Biochemist: The target is a PadR family transcriptional regulator from Mycoplasmatota, possibly just one domain of it: MNTQMKKGIVELCIMKLIQHKKSSTFEILSKMKNLEVSENTIYPILRRLYSDGFLKQEKANNEVGAPRKYYDLTDRGLEQLNLLMGEWEEFTHSVNQILKGENHE

The starting binder is a nanobody: QVQLQESGGGLVQPGGSLRLSCAASGSVSRIKRMGWYRQVPGKERELVATISKLGTTLFADSARGRFTISRGNAKNTVYLQMNNLKPEDTAVYYCWSLVSVRPDDETWGQGTQVTVSS

The two are predicted to dock like this:
Amino acid sequence: MNTQMKKGIVELCIMKLIQHKKSSTFEILSKMKNLEVSENTIYPILRRLYSDGFLKQEKANNEVGAPRKYYDLTDRGLEQLNLLMGEWEEFTHSVNQILKGENHE
Amino acid sequence: QVQLQESGGGLVQPGGSLRLSCAASGSVSRIKRMGWYRQVPGKERELVATISKLGTTLFADSARGRFTISRGNAKNTVYLQMNNLKPEDTAVYYCWSLVSVRPDDETWGQGTQVTVSS
């Protein structure tokens, strides 16, 4: 899988994880570990999702210390995730039919 | 062409329940996802809940835990079970479907009014 395709899949996974539960960067990195995705890939995606208006940041702090930032989806982000999930489901269904050798020839 | 027909809206008291139904007709084999959006006057239409052919669901935070979405056996009908309704759930509810992988292939129903009022 080339780097561009992998970034699209990683973006979808990040948005779905956040949709399920608003998450800190640390939590996202931890949940993404099985996909062997580095911080160097995840941080730019989070920054872009935030700047594009798909994510919002919340601080969970009551003190001056090192406040922890959490990401949540905006309404625009939820709409984008809904569309991306549809595209992914169609794509994976088509790939799986080819890999299973179903009667398409 | 896909056409969507909603039913089940109405007036209900706070804490009550309603079940919305949406029946799809036409080129239904092309439908990838179906679901519900709602619109309060003066605001943009917002996602409430969606479901895929495989049963994968997506909920807005306002609906999570109170609403459930399901498909009928023929998978041409989608249901929204709304429990513990609140006045802020008052809106026009639109059935929605995604046909193909492009956003431009969305189809909308005509809407059904849900009113939560004492």
């Amino acid at each position: 899988m080339n780097t561009q395709m992998k970034k699209g899949i990683v973006e979808l996974c990040i948005m779905k994880l956040i949709q399920h539960k608003k998450s800190s960067t640390f939590e996202i990195l931890s949940k993404m570990k099985n996909l062997e995705v580095s911080e160097n890939t995840i941080y730019p995606i989070l920054r872009r999702l935030y700047s594009d208006g798909f994510l919002k940041q919340e601080k969970a702090n009551n003190e001056v210390g090192a406040p922890r930032k959490y990401y949540d989806l905006t309404d625009r982000g939820l709409e984008q995730l809904n569309l991306l999930m549809g595209e992914w489901e169609e794509f994976t269904h088509s790939v799986n039919q080819i890999l299973k050798g179903e009667n398409h020839e | 062409q896909v056409q969507l027909q909603e039913s089940g809206g109405g007036l209900v008291q706070p804490g009550g329940s309603l079940r919305l139904s949406c029946a799809a007709s036409g080129s239904v084999s092309r439908i990838k996802r179906m679901g519900w959006y709602r619109q309060v006057p003066g605001k943009e239409r917002e996602l409430v809940a969606t479901i895929s052919k495989l049963g994968t669901t997506l909920f807005a935070d306002s609906a999570r835990g109170r609403f459930t979405i399901s498909r009928g056996n023929a998978k041409n009908t989608v249901y929204l079970q709304m429990n513990n309704l609140k006045p802020e759930d008052t809106a026009v509810y639109y059935c929605w479907s995604l046909v193909s992988v492009r956003p431009d292939d969305e189809t909308w129903g005509q809407g059904t009014q849900v009113t939560v009022s004492s």

How does it sit?

Structural biologist: Every structure and outcome here is a computational prediction, not a measurement. Numbering runs sequentially along each chain, without an antibody scheme. The nanobody lies mainly along the target helix spanning Leu78 to Glu90. In CDR1, Arg33 forms a salt bridge with target Glu89. In CDR2, Leu58 nestles among target Gln19, Leu78, Leu81, Asn82 and Met85. The framework contributes Tyr37 and Leu47, and CDR3 offers Leu98.

Biochemist: Does a candidate with p.Thr57Asn and p.Val101Pro outperform the starting design?

Structural biologist: Yes, it is predicted to bind better, and it becomes the current lead. In CDR2, Thr57 only grazes target Lys16, whereas Asn57 makes a backbone hydrogen bond with it. In CDR3, Val101 has no stable partner, while Pro101 rests against target Glu87 and may stiffen the loop. Either substitution could be responsible.

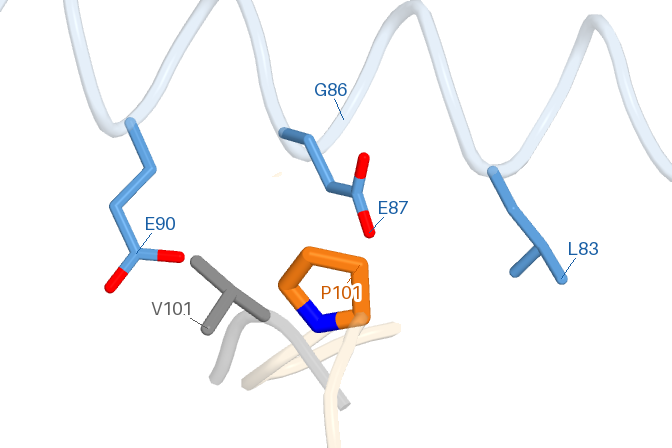
The p.Val101Pro site near target Leu83, Gly86, Glu87 and Glu90, with the old side chain gray, the new one orange and target residues blue. These views use one predicted model apiece and draw its polar contacts as dashes; a bond that most other predictions lack is treated as absent in the text.

Biochemist: Where does p.Ser100Gly land relative to the current lead?

Structural biologist: Below it in predicted binding. Ser100 in CDR3 brushes target Glu90, and glycine loses that touch. So faint a contact explains little; a floppier loop may be the cost.

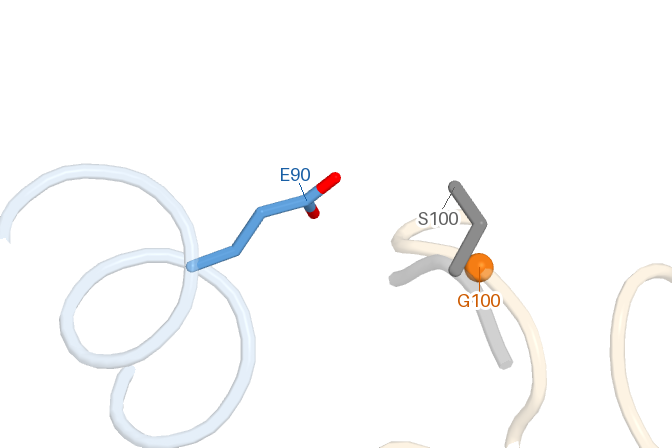
The p.Ser100Gly site with target Glu90.

Biochemist: Hypothetically, would p.Arg33Lys make binding worse or better?

Structural biologist: Far worse, by prediction, with no reliable placement on the target. Arg33 hydrogen-bonds to target Asn82, lies against Met85 and Gly86, and pairs with Glu89. Lysine keeps the charge but probably cannot serve all those partners without arginine's broad, flat guanidinium group.

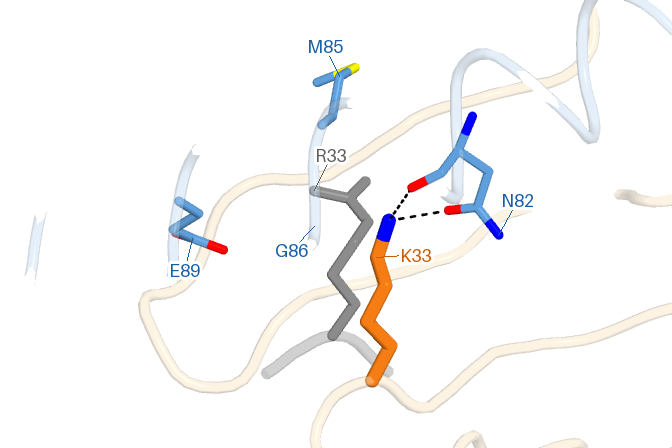
The p.Arg33Lys site among target Asn82, Met85, Gly86 and Glu89.

Biochemist: Is binding lost with p.Pro101Asn and p.Asp104Tyr together?

Structural biologist: No, predicted binding is preserved. Asn101 keeps proline's contact with target Glu87, adds Gly86, and hydrogen-bonds to the target backbone at Leu83 and Glu87. Tyr104 reaches Leu83, where aspartate had no steady partner. However, binder Arg33 loses its packing on Gly86. The extra CDR3 contacts bring no net gain, and neither substitution is kept.

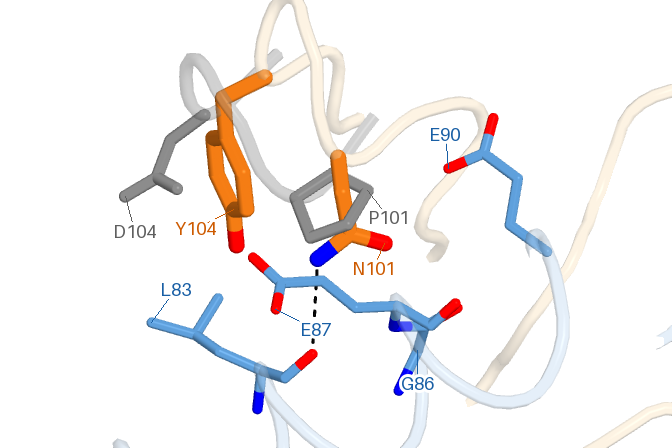
The p.Pro101Asn and p.Asp104Tyr sites with target Leu83, Gly86, Glu87 and Glu90.

Biochemist: Would p.Ser52Gly be a step backward?

Structural biologist: No, a predicted step forward, and it joins the current lead. Ser52 in CDR2 hydrogen-bonds to target Glu89, which glycine hardly reaches, but other binder residues gain. Leu54 now leans on Glu89, Thr56 makes a backbone hydrogen bond with it while leaving Met85, and Lys32 forms a salt bridge with Glu90. Removing the side chain seems to let the loop settle around Glu89.

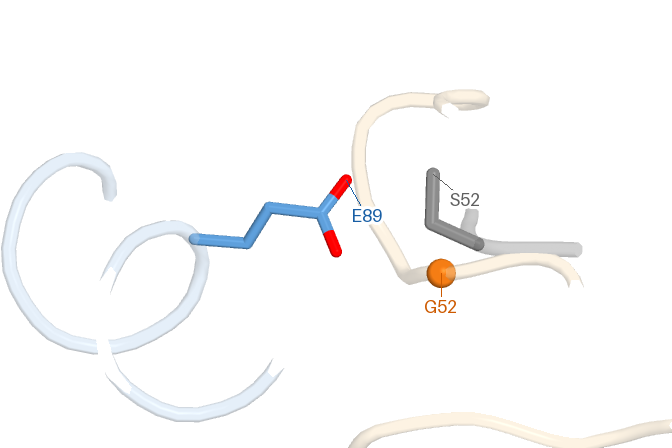
The p.Ser52Gly site with target Glu89.

Biochemist: Does p.Thr50Leu with p.Thr56Phe outperform the current lead?

Structural biologist: No, it underperforms badly in the prediction, which finds no convincing complex. In CDR2, Thr50 packs against and hydrogen-bonds to target Asn82, and Thr56 does likewise with Glu89. Both substitutions remove a hydroxyl and add bulk, so lost bonds or crowding are plausible, but the blame cannot be divided.

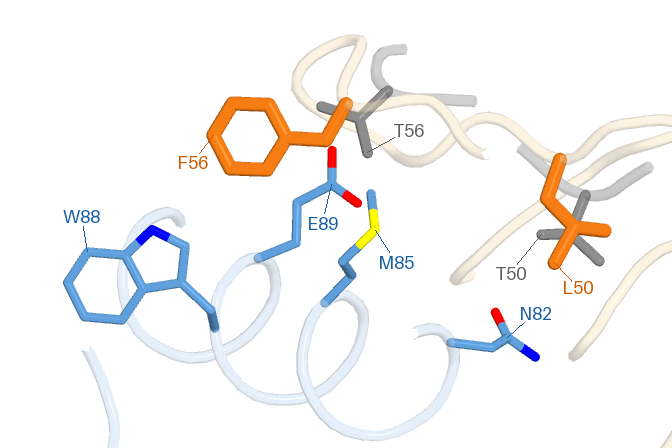
The p.Thr50Leu and p.Thr56Phe sites with target Asn82, Met85, Trp88 and Glu89.

Biochemist: Where does p.Gly52Lys land?

Structural biologist: Far below the current lead in predicted binding, without a dependable pose. Lysine might seem a natural partner for target Glu89, which Gly52 just skims. Yet glycine also beats serine here, suggesting there is too little room for a long side chain.

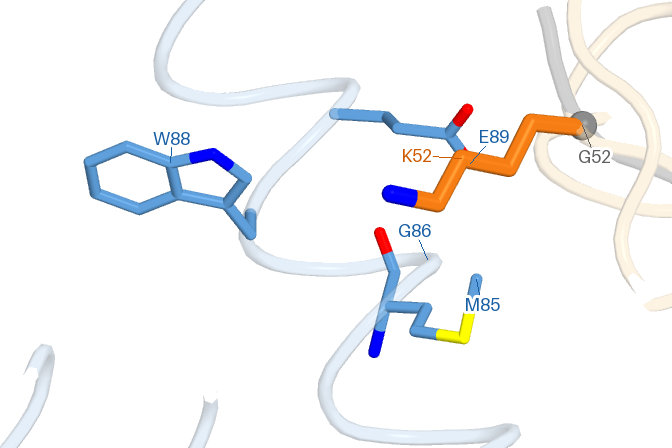
The p.Gly52Lys variant laid onto the earlier design's pose, with target Met85, Gly86, Trp88 and Glu89.

Biochemist: Would p.Thr56Leu make binding worse or better?

Structural biologist: Better, according to the model, so the current lead takes it on. Leu56 gives up threonine's side-chain hydrogen bond to target Glu89 but keeps the backbone bond and the packing. Leucine may cover the nonpolar stem of that glutamate more effectively; even a charged residue offers carbon to pack against.

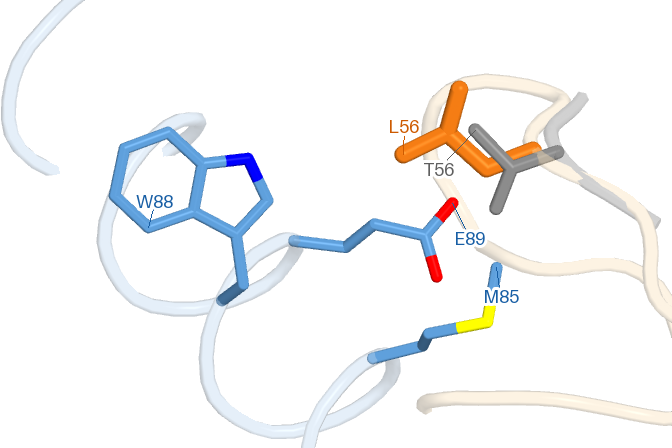
The p.Thr56Leu site with target Met85, Trp88 and Glu89.

Biochemist: Is binding lost with p.Lys32Asn?

Structural biologist: No, it is expected to hold steady. CDR1 trades its salt bridge and packing with target Glu90 for packing on Gly86 and a hydrogen bond to that residue's backbone. The exchange looks even, and Lys32 stays.

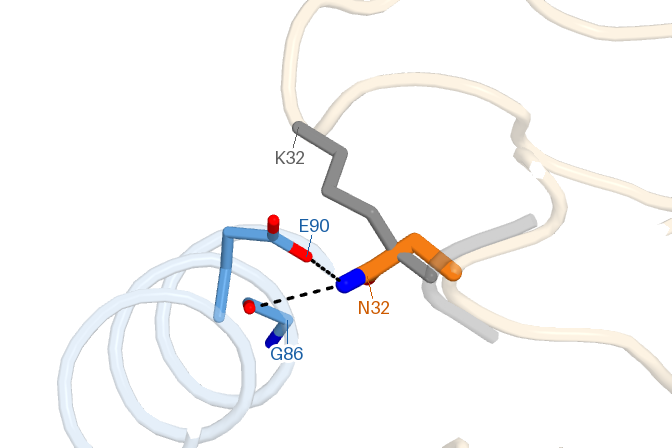
The p.Lys32Asn site with target Gly86 and Glu90.

Biochemist: Would p.Val99Leu be a step backward?

Structural biologist: No, more like standing still in the predictions. Neither side chain at this CDR3 position engages the target consistently, so valine remains.

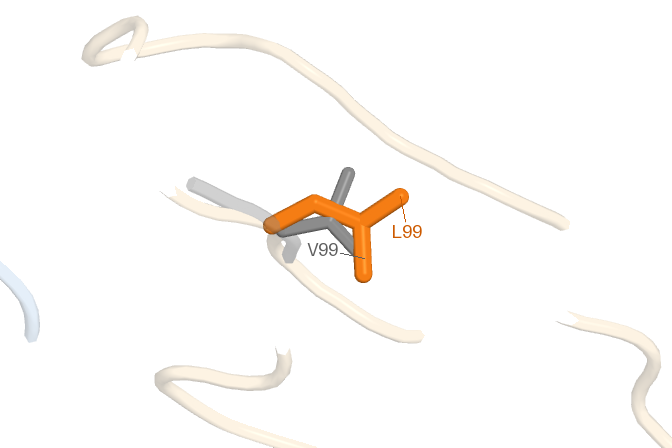
The p.Val99Leu site, with no target residue close enough to draw.

Biochemist: Does p.Leu56Glu outperform the current lead?

Structural biologist: No, it is predicted to underperform. Glu56 touches target Met85 but puts a negative charge beside Glu89, losing leucine's backbone bond and packing there. Binder Leu54 also loses both kinds of contact with Glu89, and Phe59 its bond to Gln19, though Leu58 gains Lys16. Repulsion probably unsettles the loop.

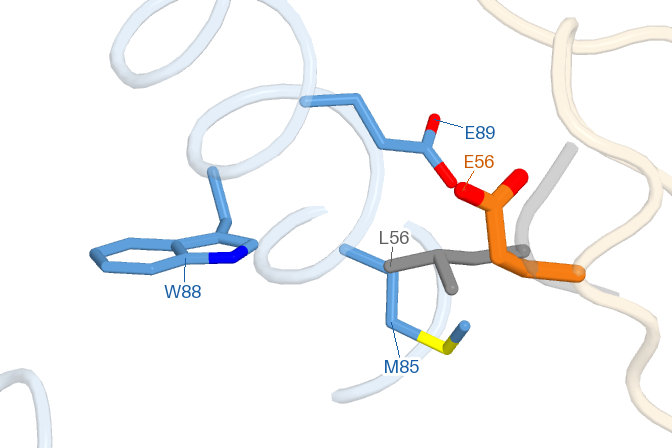
The p.Leu56Glu site with target Met85, Trp88 and Glu89.

Biochemist: Where does p.Arg102Ser land?

Structural biologist: On par, as computed. Neither residue at this CDR3 position has a lasting target contact, so the charge appears to contribute little. The current lead is unchanged.

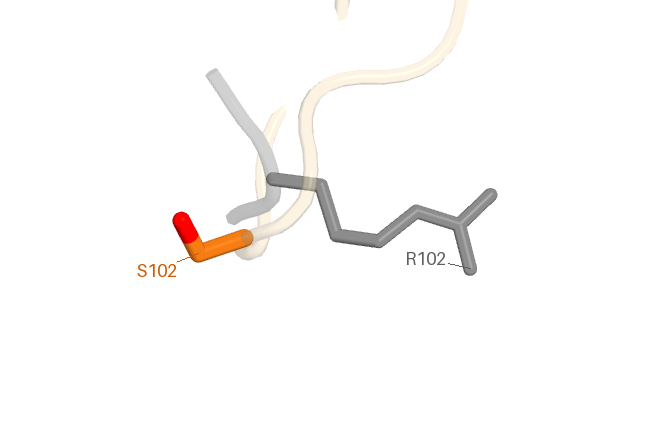
The p.Arg102Ser site, with no target residue in drawing range.

Biochemist: Would combining p.Leu56Ser and p.Leu58Phe make binding worse or better?

Structural biologist: Much worse, the model predicts, and it cannot place the binder with confidence. Serine shrinks the side chain covering target Glu89, while phenylalanine puts a rigid ring where Leu58 fits among Gln19, Leu78, Leu81, Asn82 and Met85. Either could hurt, and this candidate cannot separate them.

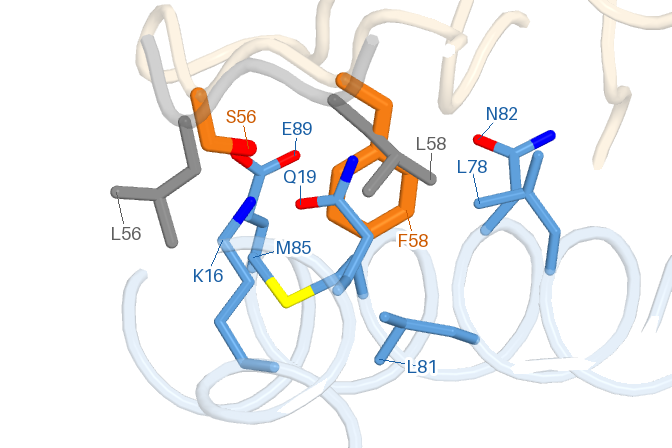
The p.Leu56Ser and p.Leu58Phe sites with target Lys16, Gln19, Leu78, Leu81, Asn82, Met85 and Glu89.

Biochemist: Is binding lost with p.Leu98Val?

Structural biologist: No, modelled binding is about the same. The shorter side chain loses CDR3's packing on target Leu83, while framework Arg64 gains a hydrogen bond to the target backbone at His20. The Leu83 contact seems dispensable, but without a gain Leu98 stays.

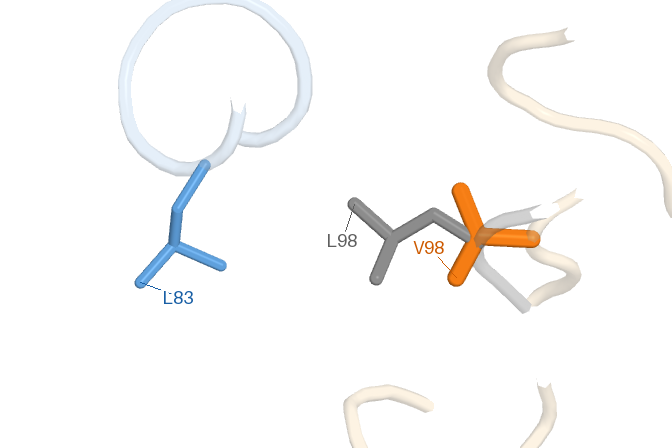
The p.Leu98Val site with target Leu83.

Biochemist: Would p.Phe59Ser be a step backward?

Structural biologist: No, predicted binding hardly moves, and it is not adopted. This CDR2 residue hydrogen-bonds to target Gln19 through its own backbone, which serine does just as phenylalanine does.

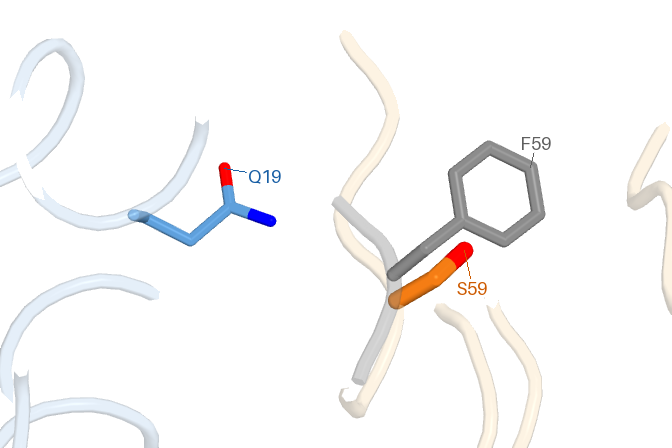
The p.Phe59Ser site with target Gln19.

Biochemist: Does p.Phe59Arg outperform the current lead?

Structural biologist: No, they are predicted to perform alike. The backbone bond to target Gln19 persists, and the positive charge finds no new partner. Phe59 remains.

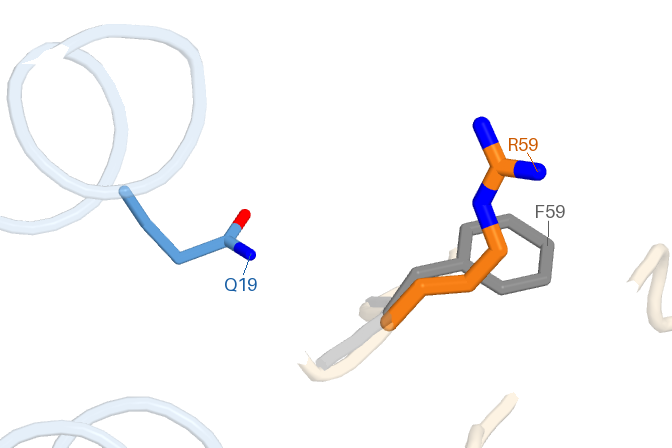
The p.Phe59Arg site with target Gln19.

Biochemist: Where does p.Leu56Ser alone land?

Structural biologist: Below the current lead in predicted binding. Ser56 hydrogen-bonds to target Glu89, but leucine's backbone bond and packing disappear, as do both of binder Leu54's contacts with Glu89. Nonpolar cover seems worth more here than a hydroxyl. The decline is milder than with p.Leu58Phe included, suggesting that phenylalanine adds harm of its own.

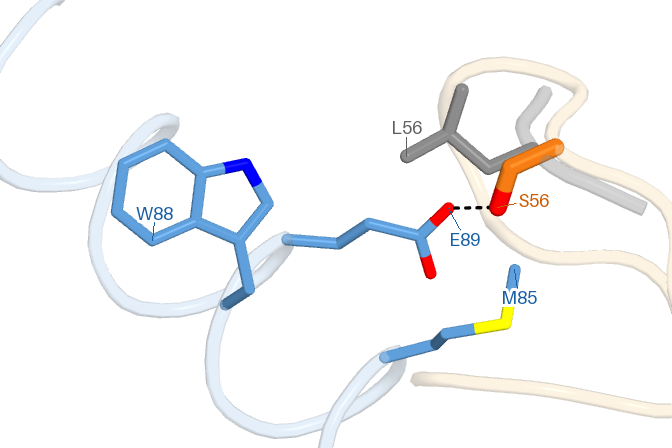
The p.Leu56Ser site with target Met85, Trp88 and Glu89.

Biochemist: Would p.Phe59Leu make binding worse or better?

Structural biologist: Neither, by prediction, so it is not carried forward. The backbone bond to target Gln19 survives again. With aromatic, polar, charged and aliphatic residues all comparable, the side chain appears to matter little.

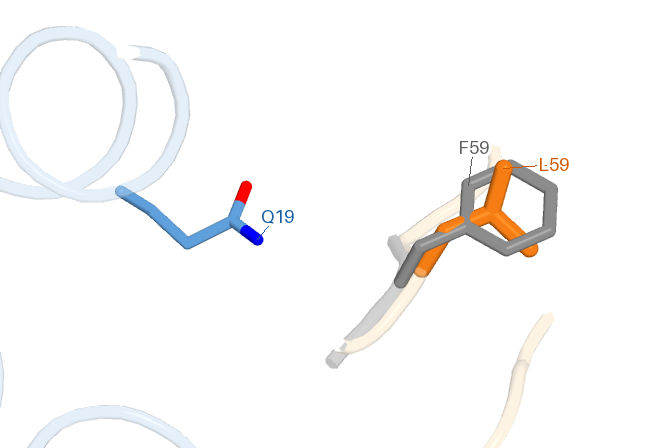
The p.Phe59Leu site with target Gln19.

Biochemist: Is binding lost with p.Leu58Arg and p.Asp104Tyr?

Structural biologist: Yes, predicted binding declines steeply, and no credible pose emerges. Arginine brings length and charge to Leu58's largely nonpolar seat beside target Leu78, Leu81 and Met85. Asp104 only glances off target Leu83, and tyrosine there is tolerated in the earlier pairing with Asn101. That makes Arg58 the likelier cause, although it is not tested alone.

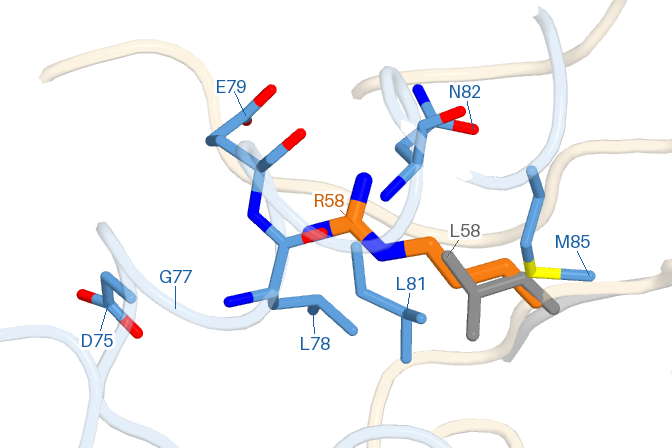
The p.Leu58Arg variant laid onto the earlier design's pose, with target Asp75, Gly77, Leu78, Glu79, Leu81, Asn82 and Met85.

Biochemist: Which design comes out best overall?

Structural biologist: The one carrying p.Ser52Gly, p.Thr56Leu, p.Thr57Asn and p.Val101Pro. It is predicted to bind far better than the start, with moderate confidence in the interface. Its sequence is: QVQLQESGGGLVQPGGSLRLSCAASGSVSRIKRMGWYRQVPGKERELVATIGKLGLNLFADSARGRFTISRGNAKNTVYLQMNNLKPEDTAVYYCWSLVSPRPDDETWGQGTQVTVSS

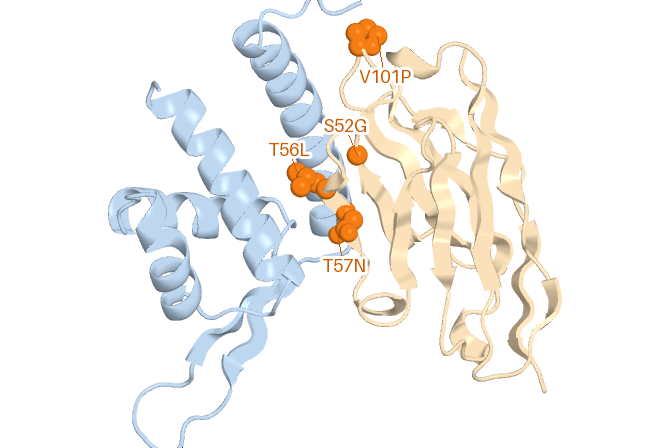
The whole final complex, with the target pale blue, the binder pale orange and side chains that differ from the start as orange spheres.

Biochemist: So what does this target want from a binder?

Structural biologist: The predictions favor a close fit along its helix, particularly at Asn82, Met85 and Glu89. On the binder, they favor arginine at 33 to span those residues, glycine at 52 to leave room, and leucine at 56 to pack on Glu89 alongside Leu54, with both backbones bonding to it. Leu58 in its nonpolar seat and Thr50 against Asn82 look worth keeping, though they are changed only in pairs. Asn57 and Pro101 help as a pair. Framework Tyr37 and Leu47 add contacts around target Leu78, Glu79 and Asn82, but their importance is untested.

Binder positions 32, 59, 98, 99 and 102 tolerate the alternatives tried. The predictions disfavor lysine at 33 or 52, glutamate or serine at 56, glycine at 100, and probably a larger or charged residue at 58. Near Glu89, they favor room for the backbone and nonpolar packing over extra side-chain hydrogen bonds.